# Swap by swap: a minibinder for a THUMP domain-containing protein

The target is a THUMP domain-containing protein from Sinomicrobium.

Target sequence: MLRYLKFLIRSTNQHGIHSPFVYVYVTRGLYRGRKYKGPKHRRILFRTMAYFKSKSIHIADLSDNNLCDALRKYFPGISVKPEGVSDISCYNKPLRPDEVSRFLNETIFKDDHILVLEKIHETPASEDAWQIVKKNTKVTVTVDLFYLGLVFFRKGQVREDFVIRP

Starting binder: GSYPDYWNPEQLKDLPPFERSFARAVERMRAATTIAQLEDGYRDALDLVKANLPSEADQREIRAELRTLFMQMRARVEAAAQ

Computed backbone of the complex, before any changes:
């Protein structure tokens, strides 16, 4: 309750966004995207994948049958690949600061890679992990959508963290 | 001009009534172009906090966040009036 109310106070919609890259994603991908079924964080993931036309995905926890079934239904052509070689990564396991830090430091990310961290506000540990992500030197842009966080590694982008109402 | 609708219906449709009304009040604070508009949104947000959060400690915590937003938005409105 309180974490969500604080998020509502701190977040903006598209009118507070001054990055063209983030603005177009939010207005066309997030707000005008296809209406998927499922929990909020998965619906946002699928809109993100559709907007960026992801052709391959890394899934941190492959035992997640709900995710795998939904991907088969909504993205039948998607290739499942290891970390570092996919277009998008879905970190769908509990966010622990040490594990997330290791993952970021040990993985080589393409400039156009998108890392998605699920449930970034679920626990104090997940919030600590999210702060570590925002401070990591490889990361240029983050988007906090409450239910998940988007992480971008774009070179030539001014380093910036956004808090956006999904 | 007209006031743009800052809500996407999909953003709000899954929210319970309190959270939806609170989000609208906060958005009115962020969209305010006059001090009177800002104060109206702030008052509505405070009233919603008082009516819907049972713990005084929780109310105090959210009021502190709203005050921070209020001061930020007041500075913006005053600067735009220059």
């Amino acid at each position: 309750m309180l974490r969500y109310l604080k998020f509502l106070i701190r977040s903006t919609n598209q009118h507070g966004i001054h990055s063209p890259f983030v603005y177009v994603y939010v207005t066309r991908g997030l707000y005008r995207g296809r209406k998927y079924k499922g929990p909020k964080h998965r619906r946002i993931l699928f809109r993100t994948m559709a907007y960026f036309k992801s052709k391959s995905i890394h899934i941190a926890d492959l035992s997640d049958n709900n995710l795998c079934d939904a991907l088969r239904k909504y993205f039948p052509g998607i290739s499942v690949k290891p970390e570092g070689v996919s277009d998008i990564s879905c970190y769908n396991k509990p966010l622990r600061p040490d594990e997330v830090s290791r993952f970021l430091n040990e993985t080589i990310f393409k400039d156009d890679h998108i890392l998605v961290l699920e449930k970034i506000h679920e626990t104090p540990a997940s919030e600590d992990a999210w702060q570590i992500v925002k401070k990591n030197t490889k990361v240029t842009v983050t988007v906090d959508l409450f239910y998940l966080g988007l992480v971008f590694f774009r070179k030539g982008q001014v380093r910036e963290d956004f808090v956006i109402r999904p | 001009g007209s006031y743009p609708d800052y809500w996407n219906p999909e953003q709000l449709k899954d929210l319970p009534p309190f959270e939806r009304s609170f989000a609208r009040a906060v958005e009115r604070m962020r969209a305010a172009t006059t001090i009177a508009q800002l104060e109206d949104g702030y008052r509505d947000a405070l009233d919603l906090v008082k009516a819907n959060l049972p713990s005084e400690a929780d109310q105090r915590e959210i009021r502190a966040e709203l005050r921070t937003l209020f001061m930020q938005m007041r500075a913006r409105v005053e600067a735009a009036a220059q």

Every structure and binding outcome here is a computer prediction, and none has been measured in the lab.

## Round 1: P4D + K13E

With P4D + K13E, predicted binding is stronger than for the starting binder, and this variant becomes the reference, the design that new swaps build on and are compared with. The binder's Lys13 sits in a loop near target Lys35, so Glu13 may help by removing a repulsion, although it finds no steady partner. Neither Pro4 nor Asp4 keeps a contact. The binder also shifts on the target, and neither swap can be credited alone.

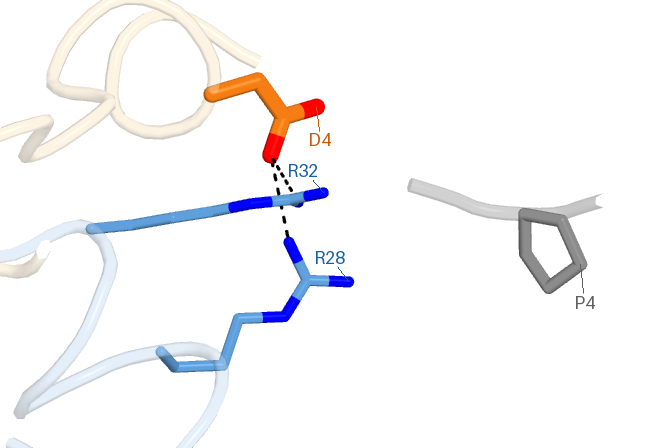
P4D near target Arg28 and Arg32, with the old binder overlaid on the new pose (old side chain gray, new one orange, target residues blue). Dashes in these pictures mark polar contacts in a single prediction; the description keeps to bonds found in a majority of the models.

## Round 2: F22L

F22L is predicted to strengthen binding and is carried forward. In the binder's first helix, Phe22 lies against target Leu5, Leu8 and Ile9, whereas Leu22 only grazes Leu5. Binder Glu19 takes over from Ala23 against target Leu8, and binder Phe18 leaves target Met1. The smaller side chain may let the helix settle more comfortably on this hydrophobic patch.

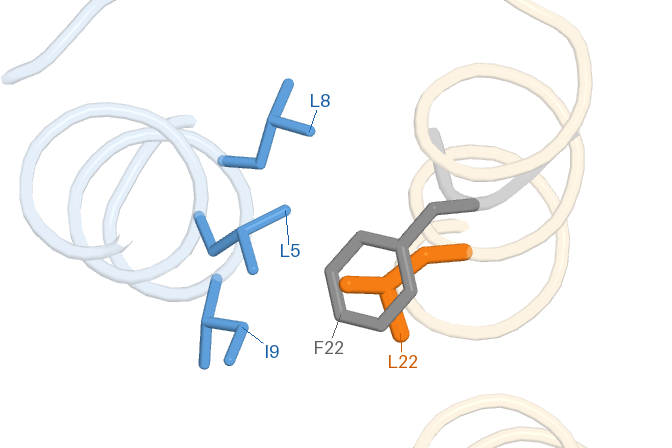
F22L beside target Leu5, Leu8 and Ile9.

## Round 3: D58S

Computed binding goes down with D58S, so the reference keeps Asp58. Both side chains reach target Leu2 from the third helix, so the local contact does not explain the drop. The binder shifts, however, and its Glu10 loses a salt bridge to target Arg43, which may contribute.

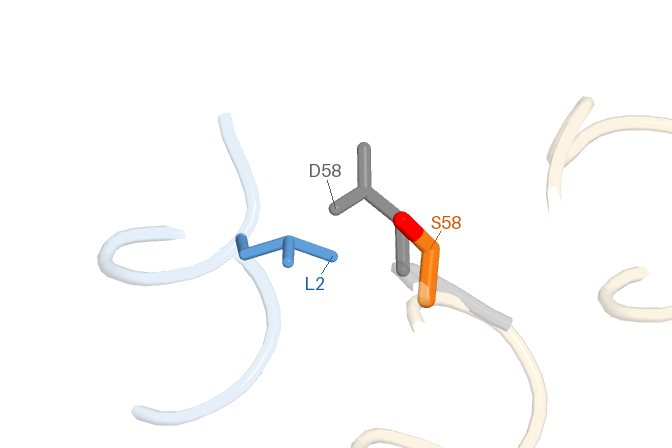
D58S next to target Leu2.

## Round 4: D4N + L22F + K50A

D4N + L22F + K50A is strongly disfavored by the calculation. Binder Phe22 regains target Leu5, Leu8 and Ile9, but the binder moves, separating its Glu10, Glu19 and Arg30 from target Arg43, Leu8 and Thr12, respectively. Positions 4 and 50 have no lasting contact before or after. Round 2 makes the restored ring a likely contributor, though the other swaps may add to the loss.

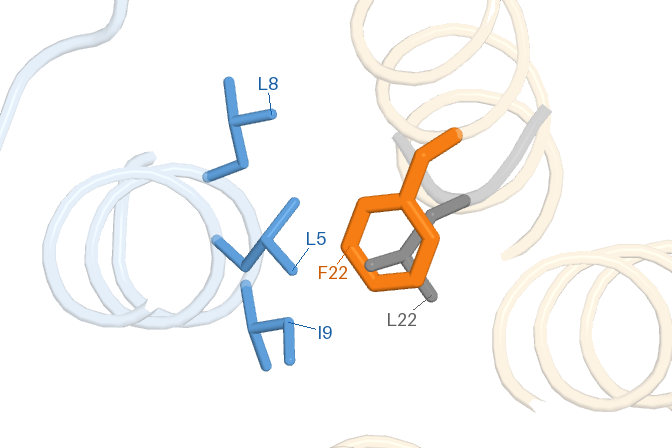
L22F with target Leu5, Leu8 and Ile9.

## Round 5: F18Y

Predicted binding is weaker with F18Y. Phe18, in the binder's first helix, rests on target Leu5, while Tyr18 hardly reaches it. Binder Glu19 moves from target Tyr4 and Leu8 to Leu5, and the Glu10 salt bridge to target Arg43 breaks. Tyrosine adds only a hydroxyl, which may be a poor match for these nonpolar surroundings.

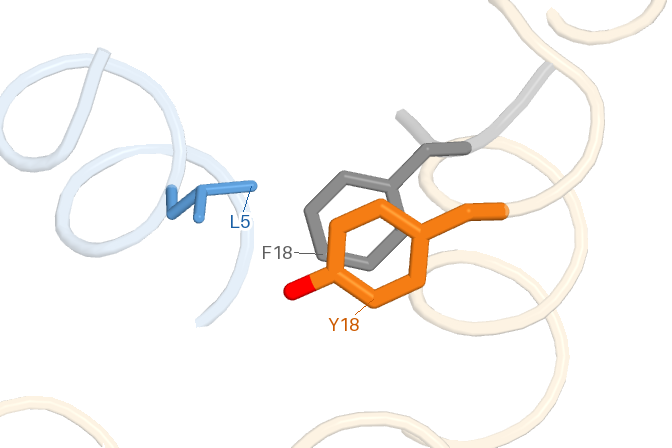
F18Y beside target Leu5.

## Round 6: D4W + W7Y + L15M

The loop swaps D4W + W7Y + L15M are predicted to be damaging. Binder Tyr7 leans on target Asn13, where Trp7 only brushes target Tyr31. Meanwhile, Met15 trades the firm contact of Leu15 with target Tyr4 for glancing ones with Tyr4 and Leu8, and binder Trp4 finds no partner. The looser fit at position 15 is one possible cause.

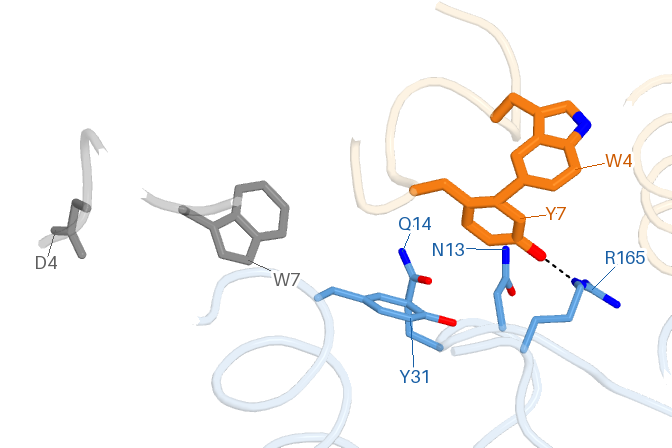
W7Y and D4W with target Asn13, Gln14, Tyr31 and Arg165, the old binder overlaid on the new pose.

## Round 7: E65A

E65A is predicted to weaken binding. From the binder's third helix, Glu65 lies along target Lys6 and Ile9 and forms a salt bridge with Arg10. Alanine retains only the Ile9 contact. This single swap suggests that glutamate's reach and negative charge both suit this basic stretch of the target.

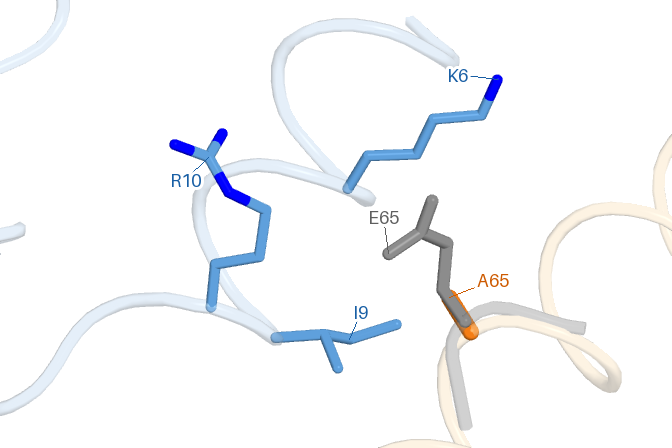
E65A facing target Lys6, Ile9 and Arg10.

## Round 8: D4K + P9K + E19R + L53A

Computed binding falls sharply with D4K + P9K + E19R + L53A. Binder Arg19 keeps the contact with target Tyr4 but loses Leu8, and shortening loop residue Leu53 removes its contact with target Leu5. Positions 4 and 9 remain without steady partners. Three swaps also make the binder more positive against a site rich in lysine and arginine, so repulsion may compound the lost packing.

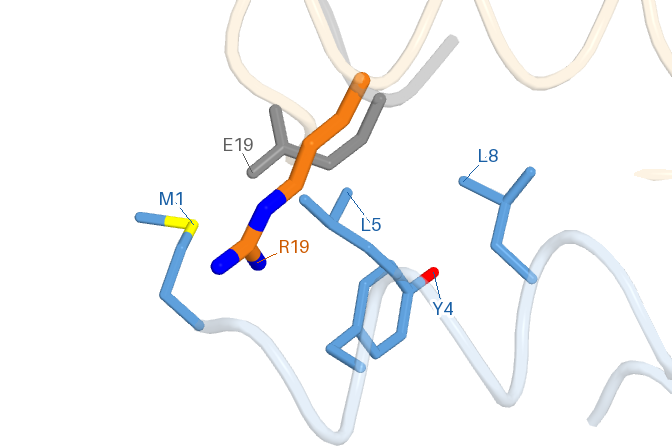
E19R among target Met1, Tyr4, Leu5 and Leu8.

## Round 9: W7Q + V26D + R30N + L53S

Predicted binding is far weaker with W7Q + V26D + R30N + L53S. The variant cannot be placed reliably, so only the old contacts offer clues. In the reference, binder Val26 and Leu53 cover target Ile9 and Leu5, Trp7 skims target Tyr31, and Arg30 hydrogen-bonds to the backbone of target Ile9, Arg10 and Ser11. Making hydrophobic positions polar while shortening the arginine plausibly removes several supports at once.

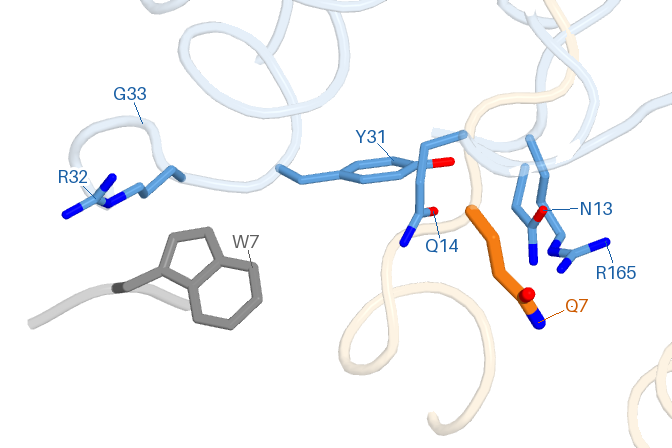
W7Q overlaid on the earlier pose, near target Asn13, Tyr31 and Arg165.

## Round 10: P9Q + E10A + E19A + E65Y

The calculation heavily disfavors P9Q + E10A + E19A + E65Y and yields no trustworthy arrangement of the complex. Three binder glutamates disappear: Glu10 and Glu65, which pair with target Arg43 and Arg10, and Glu19, which touches target Tyr4 and Leu8. Losing Glu65 probably contributes, as in round 7, but its share is unknown.

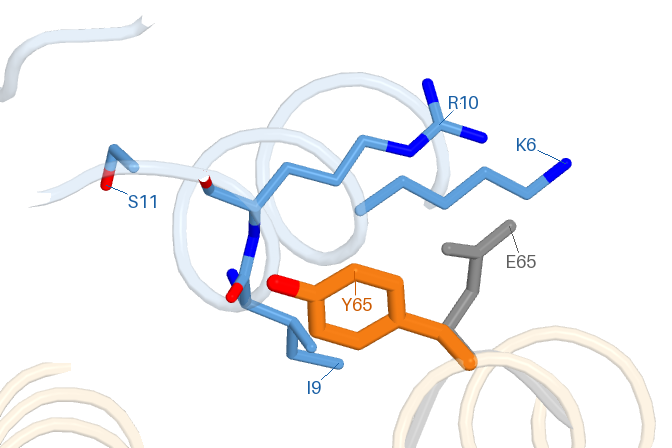
E65Y overlaid on the earlier pose, with target Lys6, Ile9, Arg10 and Ser11.

## Round 11: E10Y + F18H

E10Y + F18H is predicted to be severely damaging, leaving the binder's position uncertain. In the reference, loop residue Glu10 meets target Lys40 and pairs with Arg43, while binder Phe18 covers target Leu5. Tyrosine cannot form that salt bridge, and histidine is more polar than phenylalanine. Either swap, or both, could be responsible.

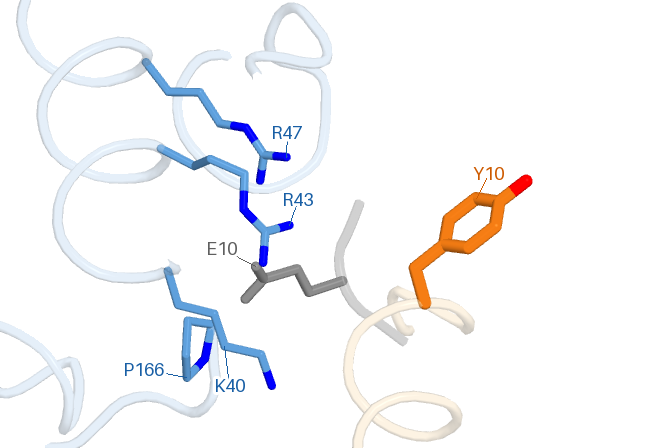
E10Y overlaid on the earlier pose, near target Lys40, Arg43, Arg47 and Pro166.

## Round 12: N8E + R30E + L53V + L66I

With N8E + R30E + L53V + L66I, computed binding goes down. In the first helix, Glu30 gains a salt bridge to target Arg165 but gives up arginine's hydrogen bonds to the target backbone, which a carboxylate cannot donate. Binder Val53 scarcely reaches target Leu5, Ile66 keeps the contact with target Ile9, and Glu8 loses the faint contacts of Asn8. The new charge pair apparently does not cover the losses.

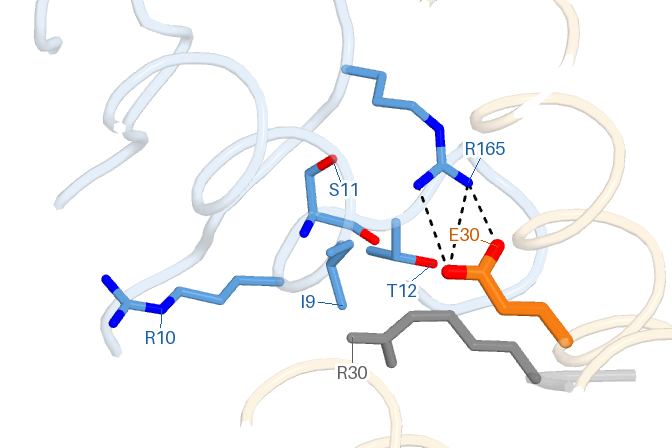
R30E with target Ile9, Arg10, Ser11, Thr12 and Arg165.

## Round 13: L15F + A23K + R30N + E61D

L15F + A23K + R30N + E61D is predicted to weaken binding greatly, and no dependable pose emerges. Shortening binder Arg30 and Glu61 may break the former's backbone hydrogen bonds and the latter's salt bridge to target Lys6. Lys23 adds bulk and charge where alanine just reaches target Leu8 and Arg165, and Phe15 enlarges the side chain facing target Tyr4. Their effects cannot be separated.

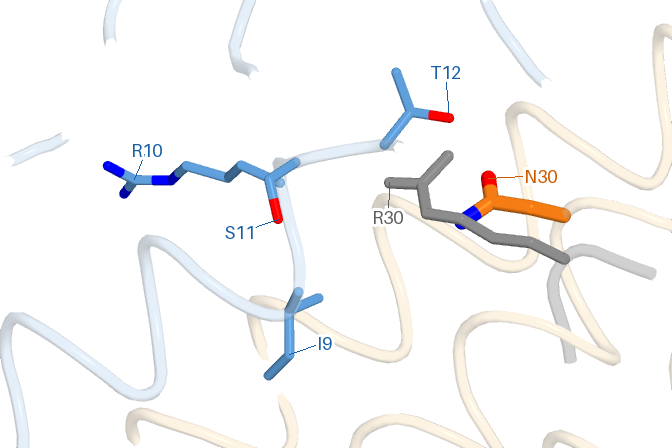
R30N beside target Ile9, Arg10, Ser11 and Thr12.

## Round 14: D4N + E10D + L12D + Q72S

D4N + E10D + L12D + Q72S is favored by the calculation and replaces the reference from round 2. Binder position 10 changes partners: glutamate engages target Lys40 and Arg43, while aspartate forms salt bridges with target Lys35 and Arg47. Binder Ala23 also regains target Leu8. Positions 4, 12 and 72 make no steady contact either way, so the new salt bridges are a plausible, unproven explanation.

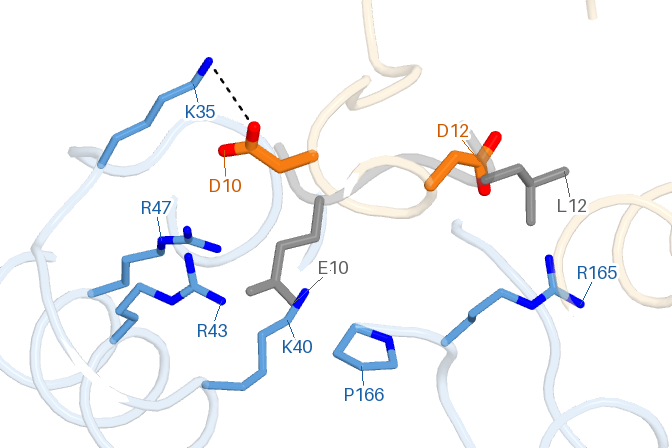
E10D and L12D near target Lys35, Lys40, Arg43 and Arg47.

## Round 15: V26M + L53F + I62L

Computed binding drops steeply with V26M + L53F + I62L, and the binder has no clear placement. In the reference, Val26 meets target Ile9, Leu53 meets target Leu5, and Ile62 touches target Leu2 and Leu5. All the replacements are hydrophobic, which suggests that size and branching matter here too.

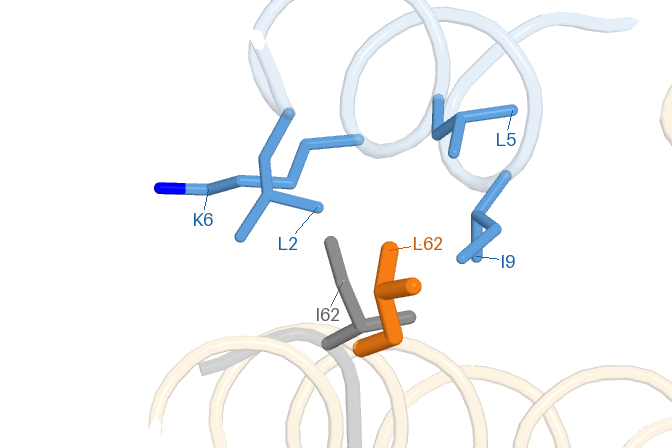
I62L among target Leu2, Leu5, Lys6 and Ile9.

## Round 16: D5N + D14P + A23V + R30I

Predicted binding is much weaker with D5N + D14P + A23V + R30I, and the new contacts are too uncertain to read. Proline cannot reproduce the salt bridges from binder Asp14 to target Lys40 and Arg43, nor can isoleucine donate the side-chain hydrogen bonds of Arg30. Val23 may also crowd target Leu8, while Asp5 has only a marginal contact with target Arg32 to lose.

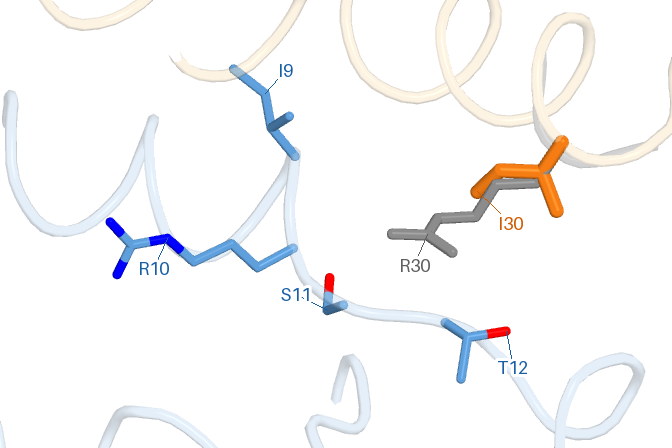
R30I overlaid on the earlier pose, with target Ile9, Arg10, Ser11 and Thr12.

## Round 17: D10Y + E19P + Q37E

D10Y + E19P + Q37E is predicted to be advantageous and becomes the reference. The binder shifts, and position 10 leaves its salt bridges behind. Tyr10 nestles among target Lys119, His121, Glu122, Phe146 and Tyr147, hydrogen-bonding to the backbone of His121 and Phe146. Position 19 moves from target Tyr4 and Leu8 to Leu5, while position 37, in the second helix, stays out of contact.

Binder Trp7 and Pro9 now meet target Tyr4, and Tyr3 meets target Met1, although Asp14 loses its salt bridges. Tyrosine offers both a broad ring and a hydrogen-bonding hydroxyl, which seems to suit the new site. Yet Tyr10 also appears in the disfavored variant of round 11, so any benefit probably depends on the surrounding sequence.

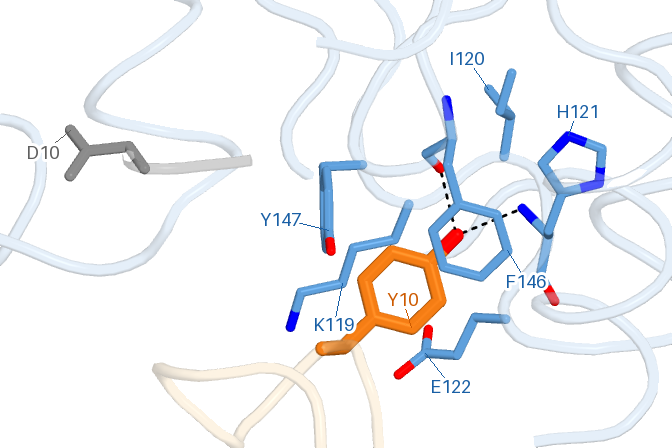
D10Y with target Lys119, His121, Glu122, Phe146 and Tyr147, the old binder overlaid on the new pose.

## Round 18: E13L + P19L + L22R + I62W

E13L + P19L + L22R + I62W is strongly disfavored by the calculation, with no reliable bound position. Binder Pro19, Leu22 and Ile62 all touch target Leu5 in the reference, so the swaps probably force bulk and charge into a hydrophobic cluster. Leu13 also cannot keep the salt bridge that Glu13 now makes to target Arg43.

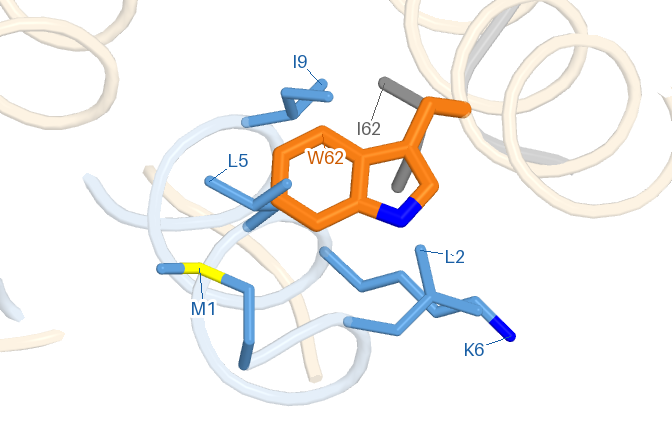
I62W overlaid on the earlier pose, among target Met1, Leu2, Leu5, Lys6 and Ile9.

## The final design

The best design is the reference from round 17, with far stronger predicted binding than the start. Its net changes are P4N + E10Y + L12D + K13E + E19P + F22L + Q37E + Q72S, and its interface is modelled with confidence.

Final binder: GSYNDYWNPYQDEDLPPFPRSLARAVERMRAATTIAELEDGYRDALDLVKANLPSEADQREIRAELRTLFMSMRARVEAAAQ

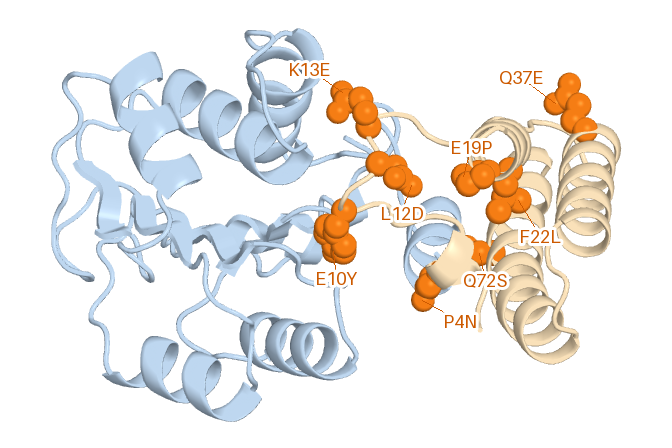
The final complex, with the target pale blue, the binder pale orange and side chains that differ from the start as orange spheres.

## What this target wants from a binder

The predictions favor a closely fitted hydrophobic surface around target Leu2, Leu5, Leu8 and Ile9. The binder supplies Phe18, Pro19, Leu22, Ala23 and Val26 from its first helix, Leu53 from a loop, and Ile62, Leu66 and Leu69 from its third helix. Single swaps favor phenylalanine over tyrosine at 18 and leucine over phenylalanine at 22.

Around that surface, the favored designs keep Arg30 for hydrogen bonds to the target backbone. They also match basic residues with acids: binder Glu13, Glu27, Glu61 and Glu65 pair with target Arg43, Arg165, Lys6 and Arg10, respectively. Of these, only Glu65 is tested alone. A single swap also supports keeping binder Asp58 beside target Leu2.

In the final pose, the binder's opening loop extends the interface. Trp7, Pro9 and Leu15 gather around target Tyr4, and Tyr10 reaches the patch around target His121 and Phe146, an arrangement favored as part of a combination of swaps.

The predictions argue against sets of swaps that replace Arg30, add positive charge, or put polar or much larger side chains into the hydrophobic cluster. Every set that changes Leu53 is disfavored as well, so the safer choice is to keep a leucine there, facing target Leu5.